The target was a DUF3024 domain-containing protein from Amycolatopsis.

Target sequence: MAIPELALRQIERWCAQRVPEHLRDRLRVECRVRDGVVTIVELRTDDDSEQGIAQLRFDEFGIWSMLRSDGRGGWLADPDAPVASTPPPLLSEI

Starting nanobody, numbered sequentially along the chain: QVQLVESGGGLVQAGGSLRLSCAVSGRTSSVRAVGWFRQAPGKEREFVATINWRGGNTLYADSVKGRFTISRDTAKNMVFLQMNSLKIEDTALYYCAVAGVIFGLLLKDAEAYDYWGQGTQVTVSS

The predicted pose of the binder on its target:
């Protein structure tokens, strides 16, 4: 199911606002969209090394869910994370 | 505003163990990682270990890997550092620190941490 445009804008705004000002020359956060999945990654500016933060997934029923990075290139379910019809409840748990 | 209070330091013989605690208070909803750093006299502050607050992933300095274990209790807003097989070179003032927005790539760098405790002294004797 295609991601609603408002939801994508909410996620993109969250990503743009994550890095405190004093670190913005060293680190950025990107969201990458593919087929109902938004992958949020952090990137080191000087060498473009990257690490996953979370995946937000929008299913066929219009429900968002979240996986967290395991710090090793994989993704894990978080049983305490909410499911929701919009991104903000999940974004607040990252 | 986040406040950090370390405890559990002291004098211990080489080969012994200590458990450090860090109590985190204030705006704890903004906490994303809690780390331990240490500083010996005449040396620069060095990274020891960090734990992601949500999800619990850990990262260790090579010098402590296998001997130290970081853990957290999110219900009590506590972070712990279990230090086993202590060596004389582990002698240092140990600080806990909080990062609010950094999720992994800079967590070994002290600059990534926004709030710091006062430190607790660990002294390892022969």
């Amino acid at each position: 199911m295609a991601i609603p445009e408002l939801a994508l804008r909410q996620i993109e705004r969250w990503c743009a606002q994550r890095v405190p000002e004093h670190l913005r020359d060293r680190l950025r956060v990107e969201c990458r969209v593919r087929d109902g999945v938004v992958t949020i990654v952090e990137l080191r500016t000087d060498d473009d090394s990257e690490q996953g933060i979370a995946q937000l997934r929008f299913d066929e029923f219009g429900i968002w869910s979240m996986l967290r990075s395991d710090g090793r290139g994989g993704w894990l379910a978080d049983p305490d994370a909410p499911v929701a019809s919009t991104p903000p409840p999940l974004l607040s748990e990252i | 505003q986040v406040q950090l209070v370390e405890s559990g330091g002291g004098l211990v013989q080489a080969g012994g163990s200590l458990r450090l605690s860090c109590a985190v208070s204030g705006r704890t909803s903004s906490v994303r990682a809690v780390g331990w750093f240490r500083q010996a006299p005449g040396k620069e502050r060095e990274f020891v270990a960090t734990i992601n607050w949500r999800g619990g992933n850990t990262l260790y300095a090579d010098s402590v890997k296998g001997r130290f274990t970081i853990s957290r209790d999110t219900a009590k807003n506590m972070v712990f550092l279990q230090m086993n097989s202590l060596k004389i070179e582990d002698t240092a003032l140990y600080y806990c620190a909080v990062a609010g927005v950094i999720f992994g790539l800079l967590l070994k760098d002290a600059e990534a941490y926004d709030y710091w405790g006062q430190g607790t002294q660990v002294t390892v004797s022969s």

Every structure and binding outcome described here was computed, not measured.

## Variant 1: R32Q, R54N and N57H

Mutating nanobody residues in CDR1 and CDR2 with R32Q, R54N and N57H gave weaker predicted binding. R32 had rested against target I94, R54 had formed a salt bridge with target E93, and N57 had hydrogen-bonded to the backbone of target S69 and D70. The variant could not be placed reliably, so no single mutation could be blamed. The starting design remained the baseline.

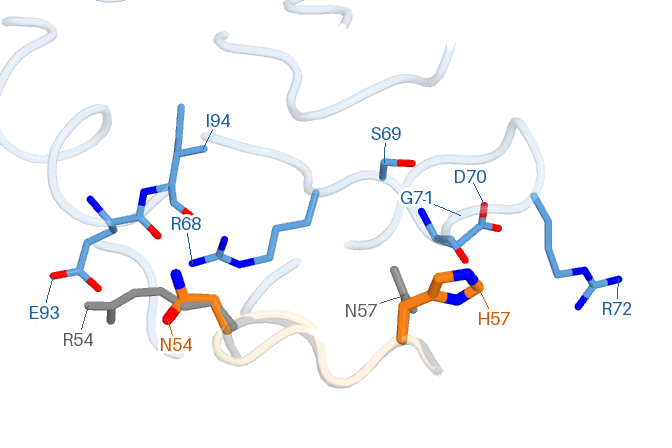
N57H and R54N, overlaid on the earlier pose near target R68, D70 and E93, with old side chains gray, new ones orange and target residues blue. Only one of the repeated predictions is pictured each time, with dashes for its possible hydrogen bonds; the text goes by what most predictions agree on, which may be fewer bonds.

## Variant 2: G104A

G104A, in CDR3, was expected to enhance affinity and became the baseline. Alanine kept glycine's backbone hydrogen bond to target E42, but the nanobody settled differently: its F103 gained contact with target R18, V19 and P20, while its V101 left P20. Alanine restricts the backbone more than glycine does, which may have favored this arrangement.

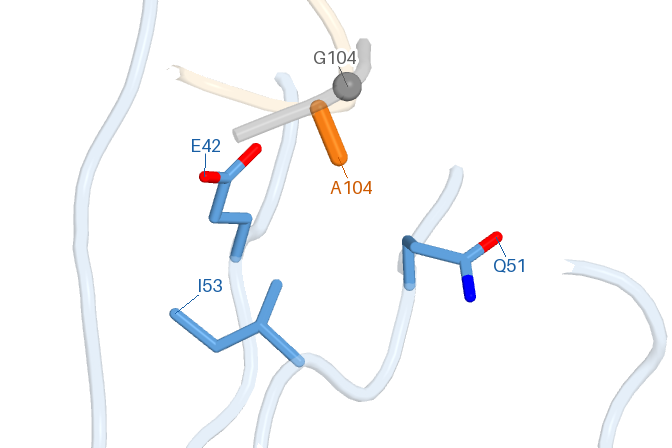
G104A with target E42, Q51 and I53.

## Variant 3: G100K and V101K

Together, the CDR3 mutations G100K and V101K were predicted to stabilize the complex, and both were kept. Where valine had only grazed target R18, K101 lay against it and hydrogen-bonded to its backbone, despite their shared positive charge. Position 100 had no lasting contact before or after. The new bond was a plausible source of the gain, though neither lysine was tested alone.

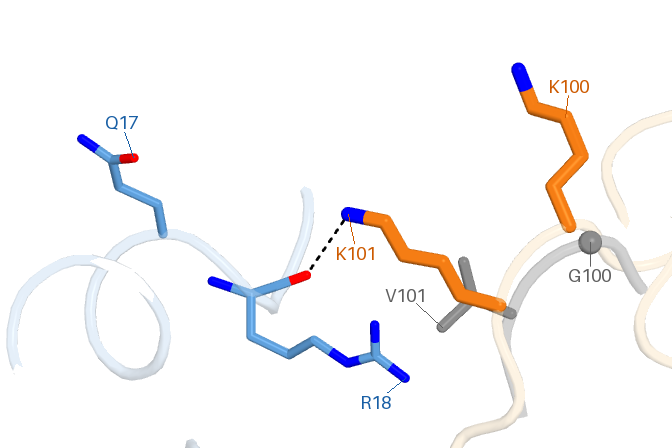
V101K and G100K with target Q17 and R18.

## Variant 4: A104Q

With A104Q, predicted binding was essentially unchanged, and alanine stayed. Glutamine preserved the backbone bond to target E42 and reached target I53, while the nanobody's F103 lost contact with E42. There appeared to be room for a longer side chain, but this one brought no net benefit.

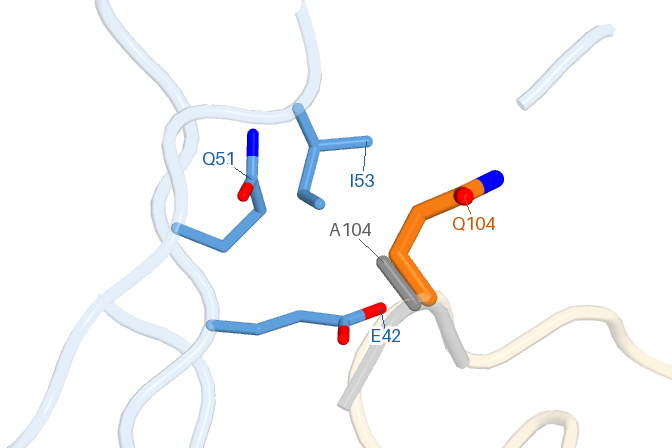
A104Q with target E42, Q51 and I53.

## Variant 5: I102V and L105R

The modelled interface deteriorated sharply with I102V and L105R in CDR3, and the pair was discarded. V102 lacked isoleucine's backbone bond to target R18. L105 had nestled among target L27, E42, L43, R44 and Q51. Arginine hydrogen-bonded to S49 and Q51, but lost L27, L43 and the backbone bond to E42, and brought positive charge beside R44. Either mutation could have contributed.

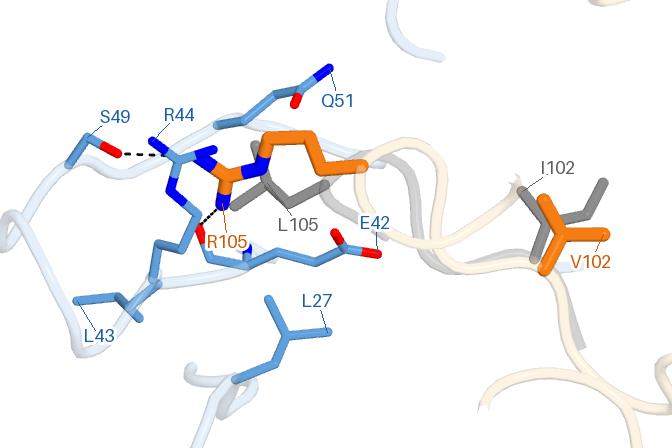
L105R and I102V with target L27, E42, R44, S49 and Q51.

## Variant 6: L105K

L105K alone was expected to reduce affinity greatly, so leucine stayed. Lysine retained the backbone bond to target E42 and added hydrogen bonds to R44 and S49, yet its close packing with E42, L43 and Q51 disappeared. Extra polar bonds apparently could not repay the cost of putting a charge where a branched hydrophobic side chain had fitted.

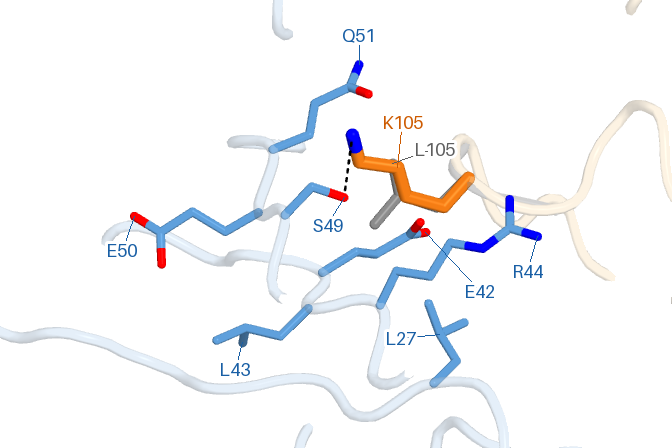
L105K with target L27, E42, L43, R44 and S49.

## Variant 7: F103L

F103L, in CDR3, left expected affinity about level and was not adopted. Phenylalanine had touched target R18, V19, P20, L23, L27 and E42, whereas leucine kept only L27. The contacts did not explain why so much could be lost at so little cost.

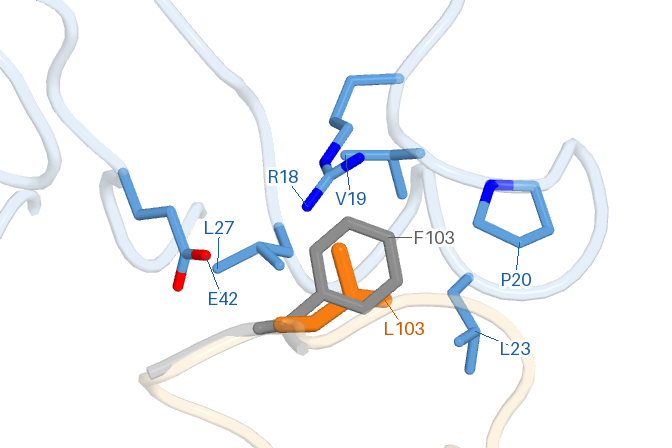
F103L with target R18, V19, P20, L23, L27 and E42.

## Variant 8: F103W

Predicted binding was far weaker with F103W, and the baseline stood. Tryptophan touched all of phenylalanine's partners except target E42. Elsewhere, the nanobody's K101 lost its hydrogen bond to the target R18 backbone, and its E111 lost a backbone bond with target H22. The larger ring may have pushed the loop out of place.

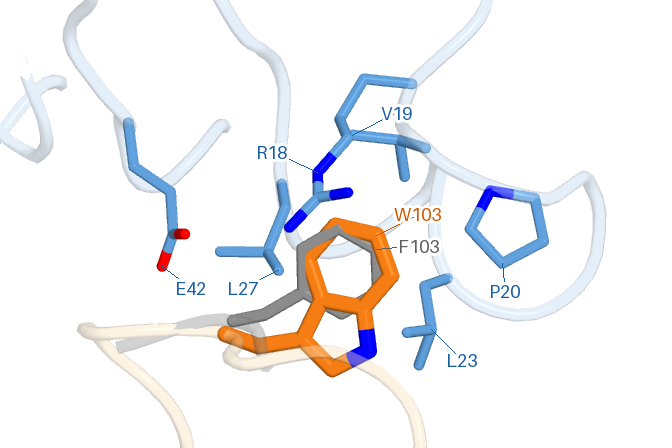
F103W with target R18, V19, P20, L23, L27 and E42.

## Variant 9: G55S, A104L and A110P

The modelled interface improved with G55S in CDR2 plus A104L and A110P in CDR3, and all three entered the baseline. L104 kept the backbone bond to target E42 and added packing against Q51 and I53. Positions 55 and 110 made no persistent contact in either form, although proline might have stiffened the loop. The nanobody's E111 traded its salt bridge with target R26 for simple packing. Leucine's added contact offered an explanation, but its share was not isolated.

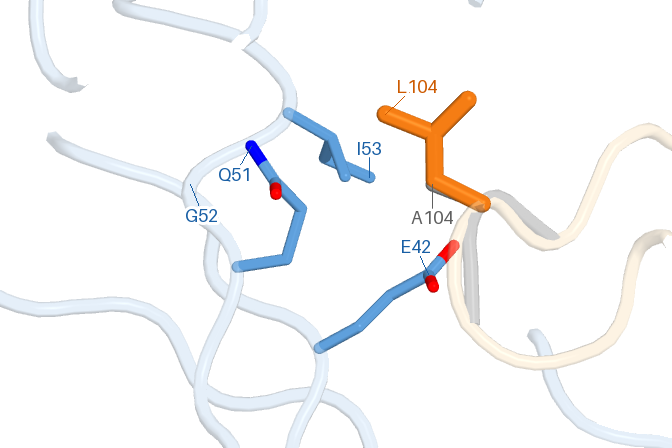
A104L with target E42, Q51, G52 and I53.

## Variant 10: N57D

N57D made no appreciable difference to predicted binding and was set aside. This CDR2 position had touched the target in the starting design, but by now neither asparagine nor aspartate did so consistently. The added negative charge presumably had nothing to act on.

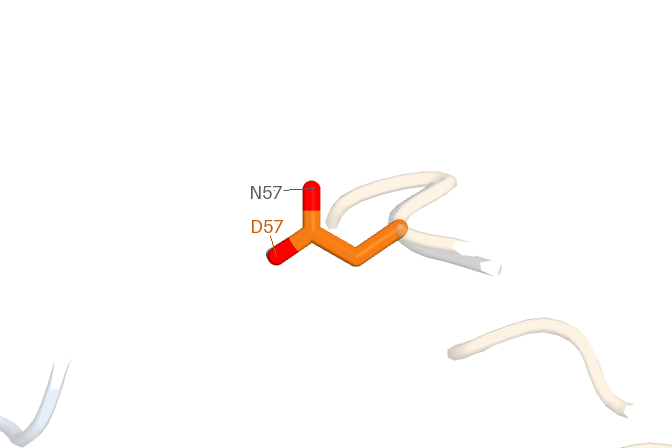
N57D, with no target residue close enough to be drawn.

## Variant 11: R32S and L106E

R32S in CDR1 with L106E in CDR3 was predicted to destabilize the complex severely, and neither was kept. R32 had hydrogen-bonded to the backbone of target I94, and L106 had lain against target L23 and L27. No dependable binding arrangement emerged for the variant. Glutamate would be a poor partner for those leucines, though shortening R32 may also have mattered.

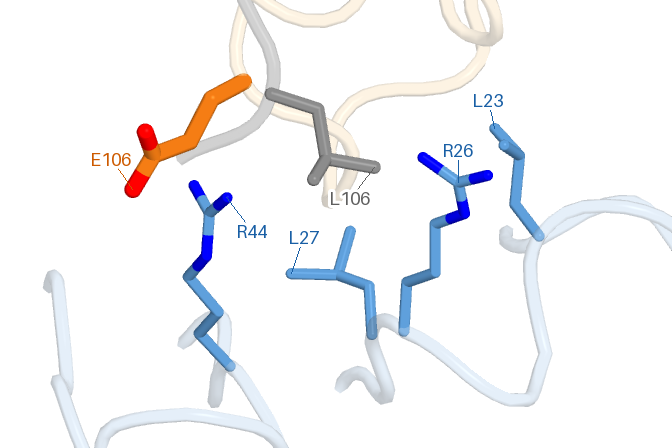
L106E, overlaid on the earlier pose, with target L23, R26, L27 and R44.

## Variant 12: F103V and L104F

Combining F103V and L104F made predicted binding much weaker, leaving the baseline in place. Valine retained only target L27 from the ring's broad footprint. F104 kept the backbone bond and I53, but leaned on target E42 instead of Q51, while the nanobody's K101 moved from target R18 to Q17. Because F103L had shed similar contacts without penalty, lost packing at 103 seemed an incomplete explanation. Valine's shape or the new ring might have disturbed the loop.

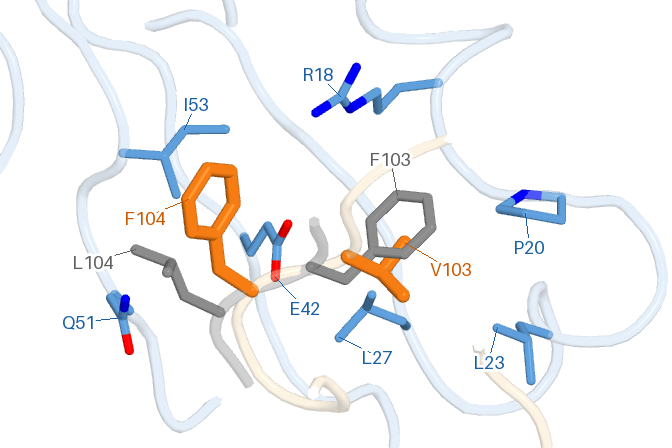
F103V and L104F with target R18, P20, L27, E42, Q51 and I53.

## Variant 13: K101R

Expected affinity held steady with K101R, and lysine was retained. Arginine likewise lay along target R18 and hydrogen-bonded to its backbone, though with its positive charge close to that of R18. Either long side chain seemed able to fill this role.

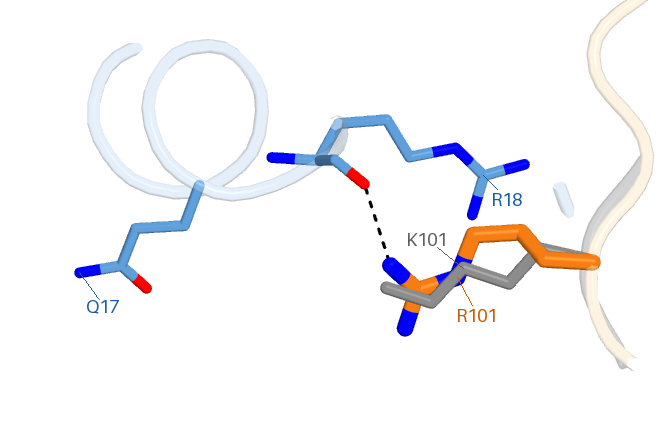
K101R with target Q17 and R18.

## Variant 14: F103W and L106E

The pairing of F103W and L106E was expected to reduce affinity drastically and was dropped. F103 and L106 had jointly covered target L23 and L27, and the variant had no trustworthy placement. Tryptophan had already been costly alone on an earlier baseline, so this result could not establish the cost of glutamate itself.

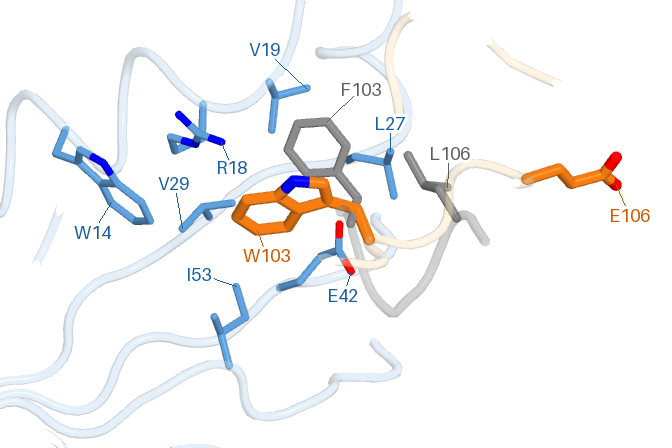
F103W and L106E with target W14, R18, V19, L27, E42 and I53.

## Variant 15: L105Y

With L105Y the modelled interface deteriorated, and leucine again remained. Tyrosine formed hydrogen bonds with target S49 and E50, but gave up L27 and the backbone bond to R44. The neighboring nanobody residue L104 also lost target I53. As with lysine, new polar bonds seemed a poor exchange for leucine's fit.

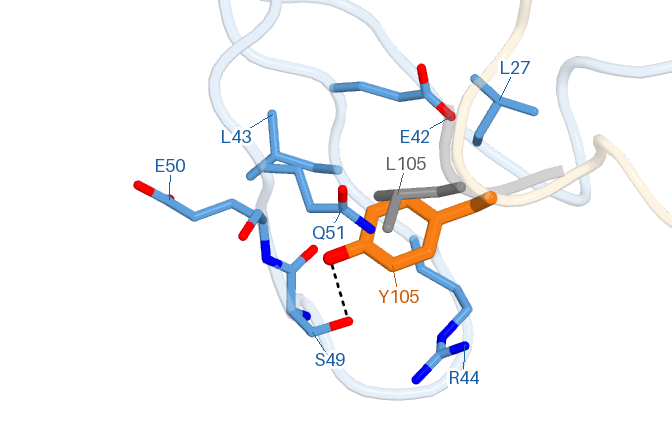
L105Y with target L27, E42, R44, S49, E50 and Q51.

## Variant 16: R32K and L104M

R32K with L104M left the predicted stability of the complex much the same, and neither was carried forward. K32 lost arginine's bond to the target I94 backbone and merely brushed S92. Methionine preserved leucine's contacts and reached target S69, while the nanobody's R54 gained a salt bridge with target D78. These changes may have offset one another.

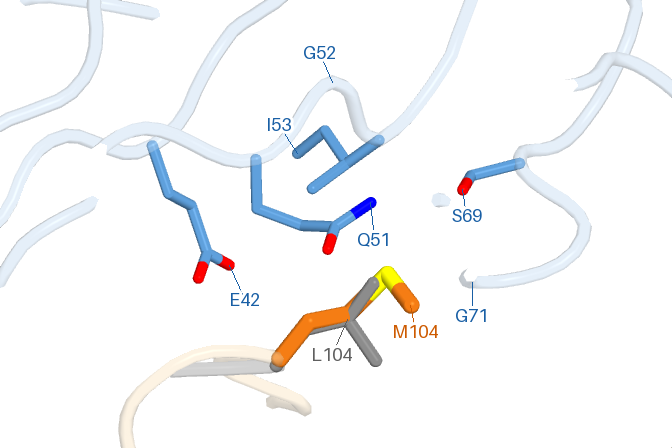
L104M with target E42, Q51, I53 and S69.

## The resulting design

The best design was variant 9, which differed from the start by G55S, G100K, V101K, G104L and A110P. Its interface was modelled with confidence, and its predicted binding was far stronger than the starting nanobody's.

Final sequence: QVQLVESGGGLVQAGGSLRLSCAVSGRTSSVRAVGWFRQAPGKEREFVATINWRSGNTLYADSVKGRFTISRDTAKNMVFLQMNSLKIEDTALYYCAVAKKIFLLLLKDPEAYDYWGQGTQVTVSS

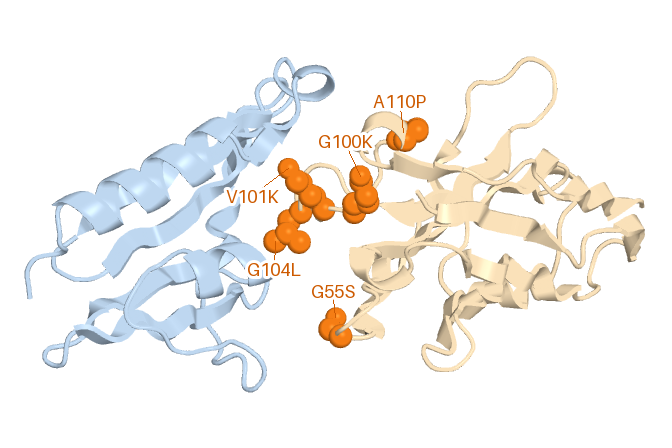
The whole final complex, with the target pale blue, the nanobody pale orange and side chains that differ from the start as orange spheres.

The predictions favored a CDR3 that combined backbone hydrogen bonds to target R18, E42 and R44 with well-fitted hydrophobic side chains. At nanobody position 101, lysine or arginine suited target R18. Position 103 accepted phenylalanine or leucine beside target L27. At 104, alanine was preferred to glycine, and the best design placed leucine against target Q51 and I53, with methionine a possible alternative. Leucine was preferred to everything tried at 105, and L106 covered target L23 and L27. Around this core, the nanobody's R32 bonded to target I94, and its R54 and D109 formed salt bridges with target E93 and R26, respectively.

The predictions argued most clearly against tryptophan at 103 and lysine or tyrosine at 105. Arginine at 105, glutamate at 106, valine at 102 or 103 and phenylalanine at 104 also warranted caution, though each was seen only alongside another mutation. In these models, preserving the loop's fit appeared to matter more than adding hydrogen bonds.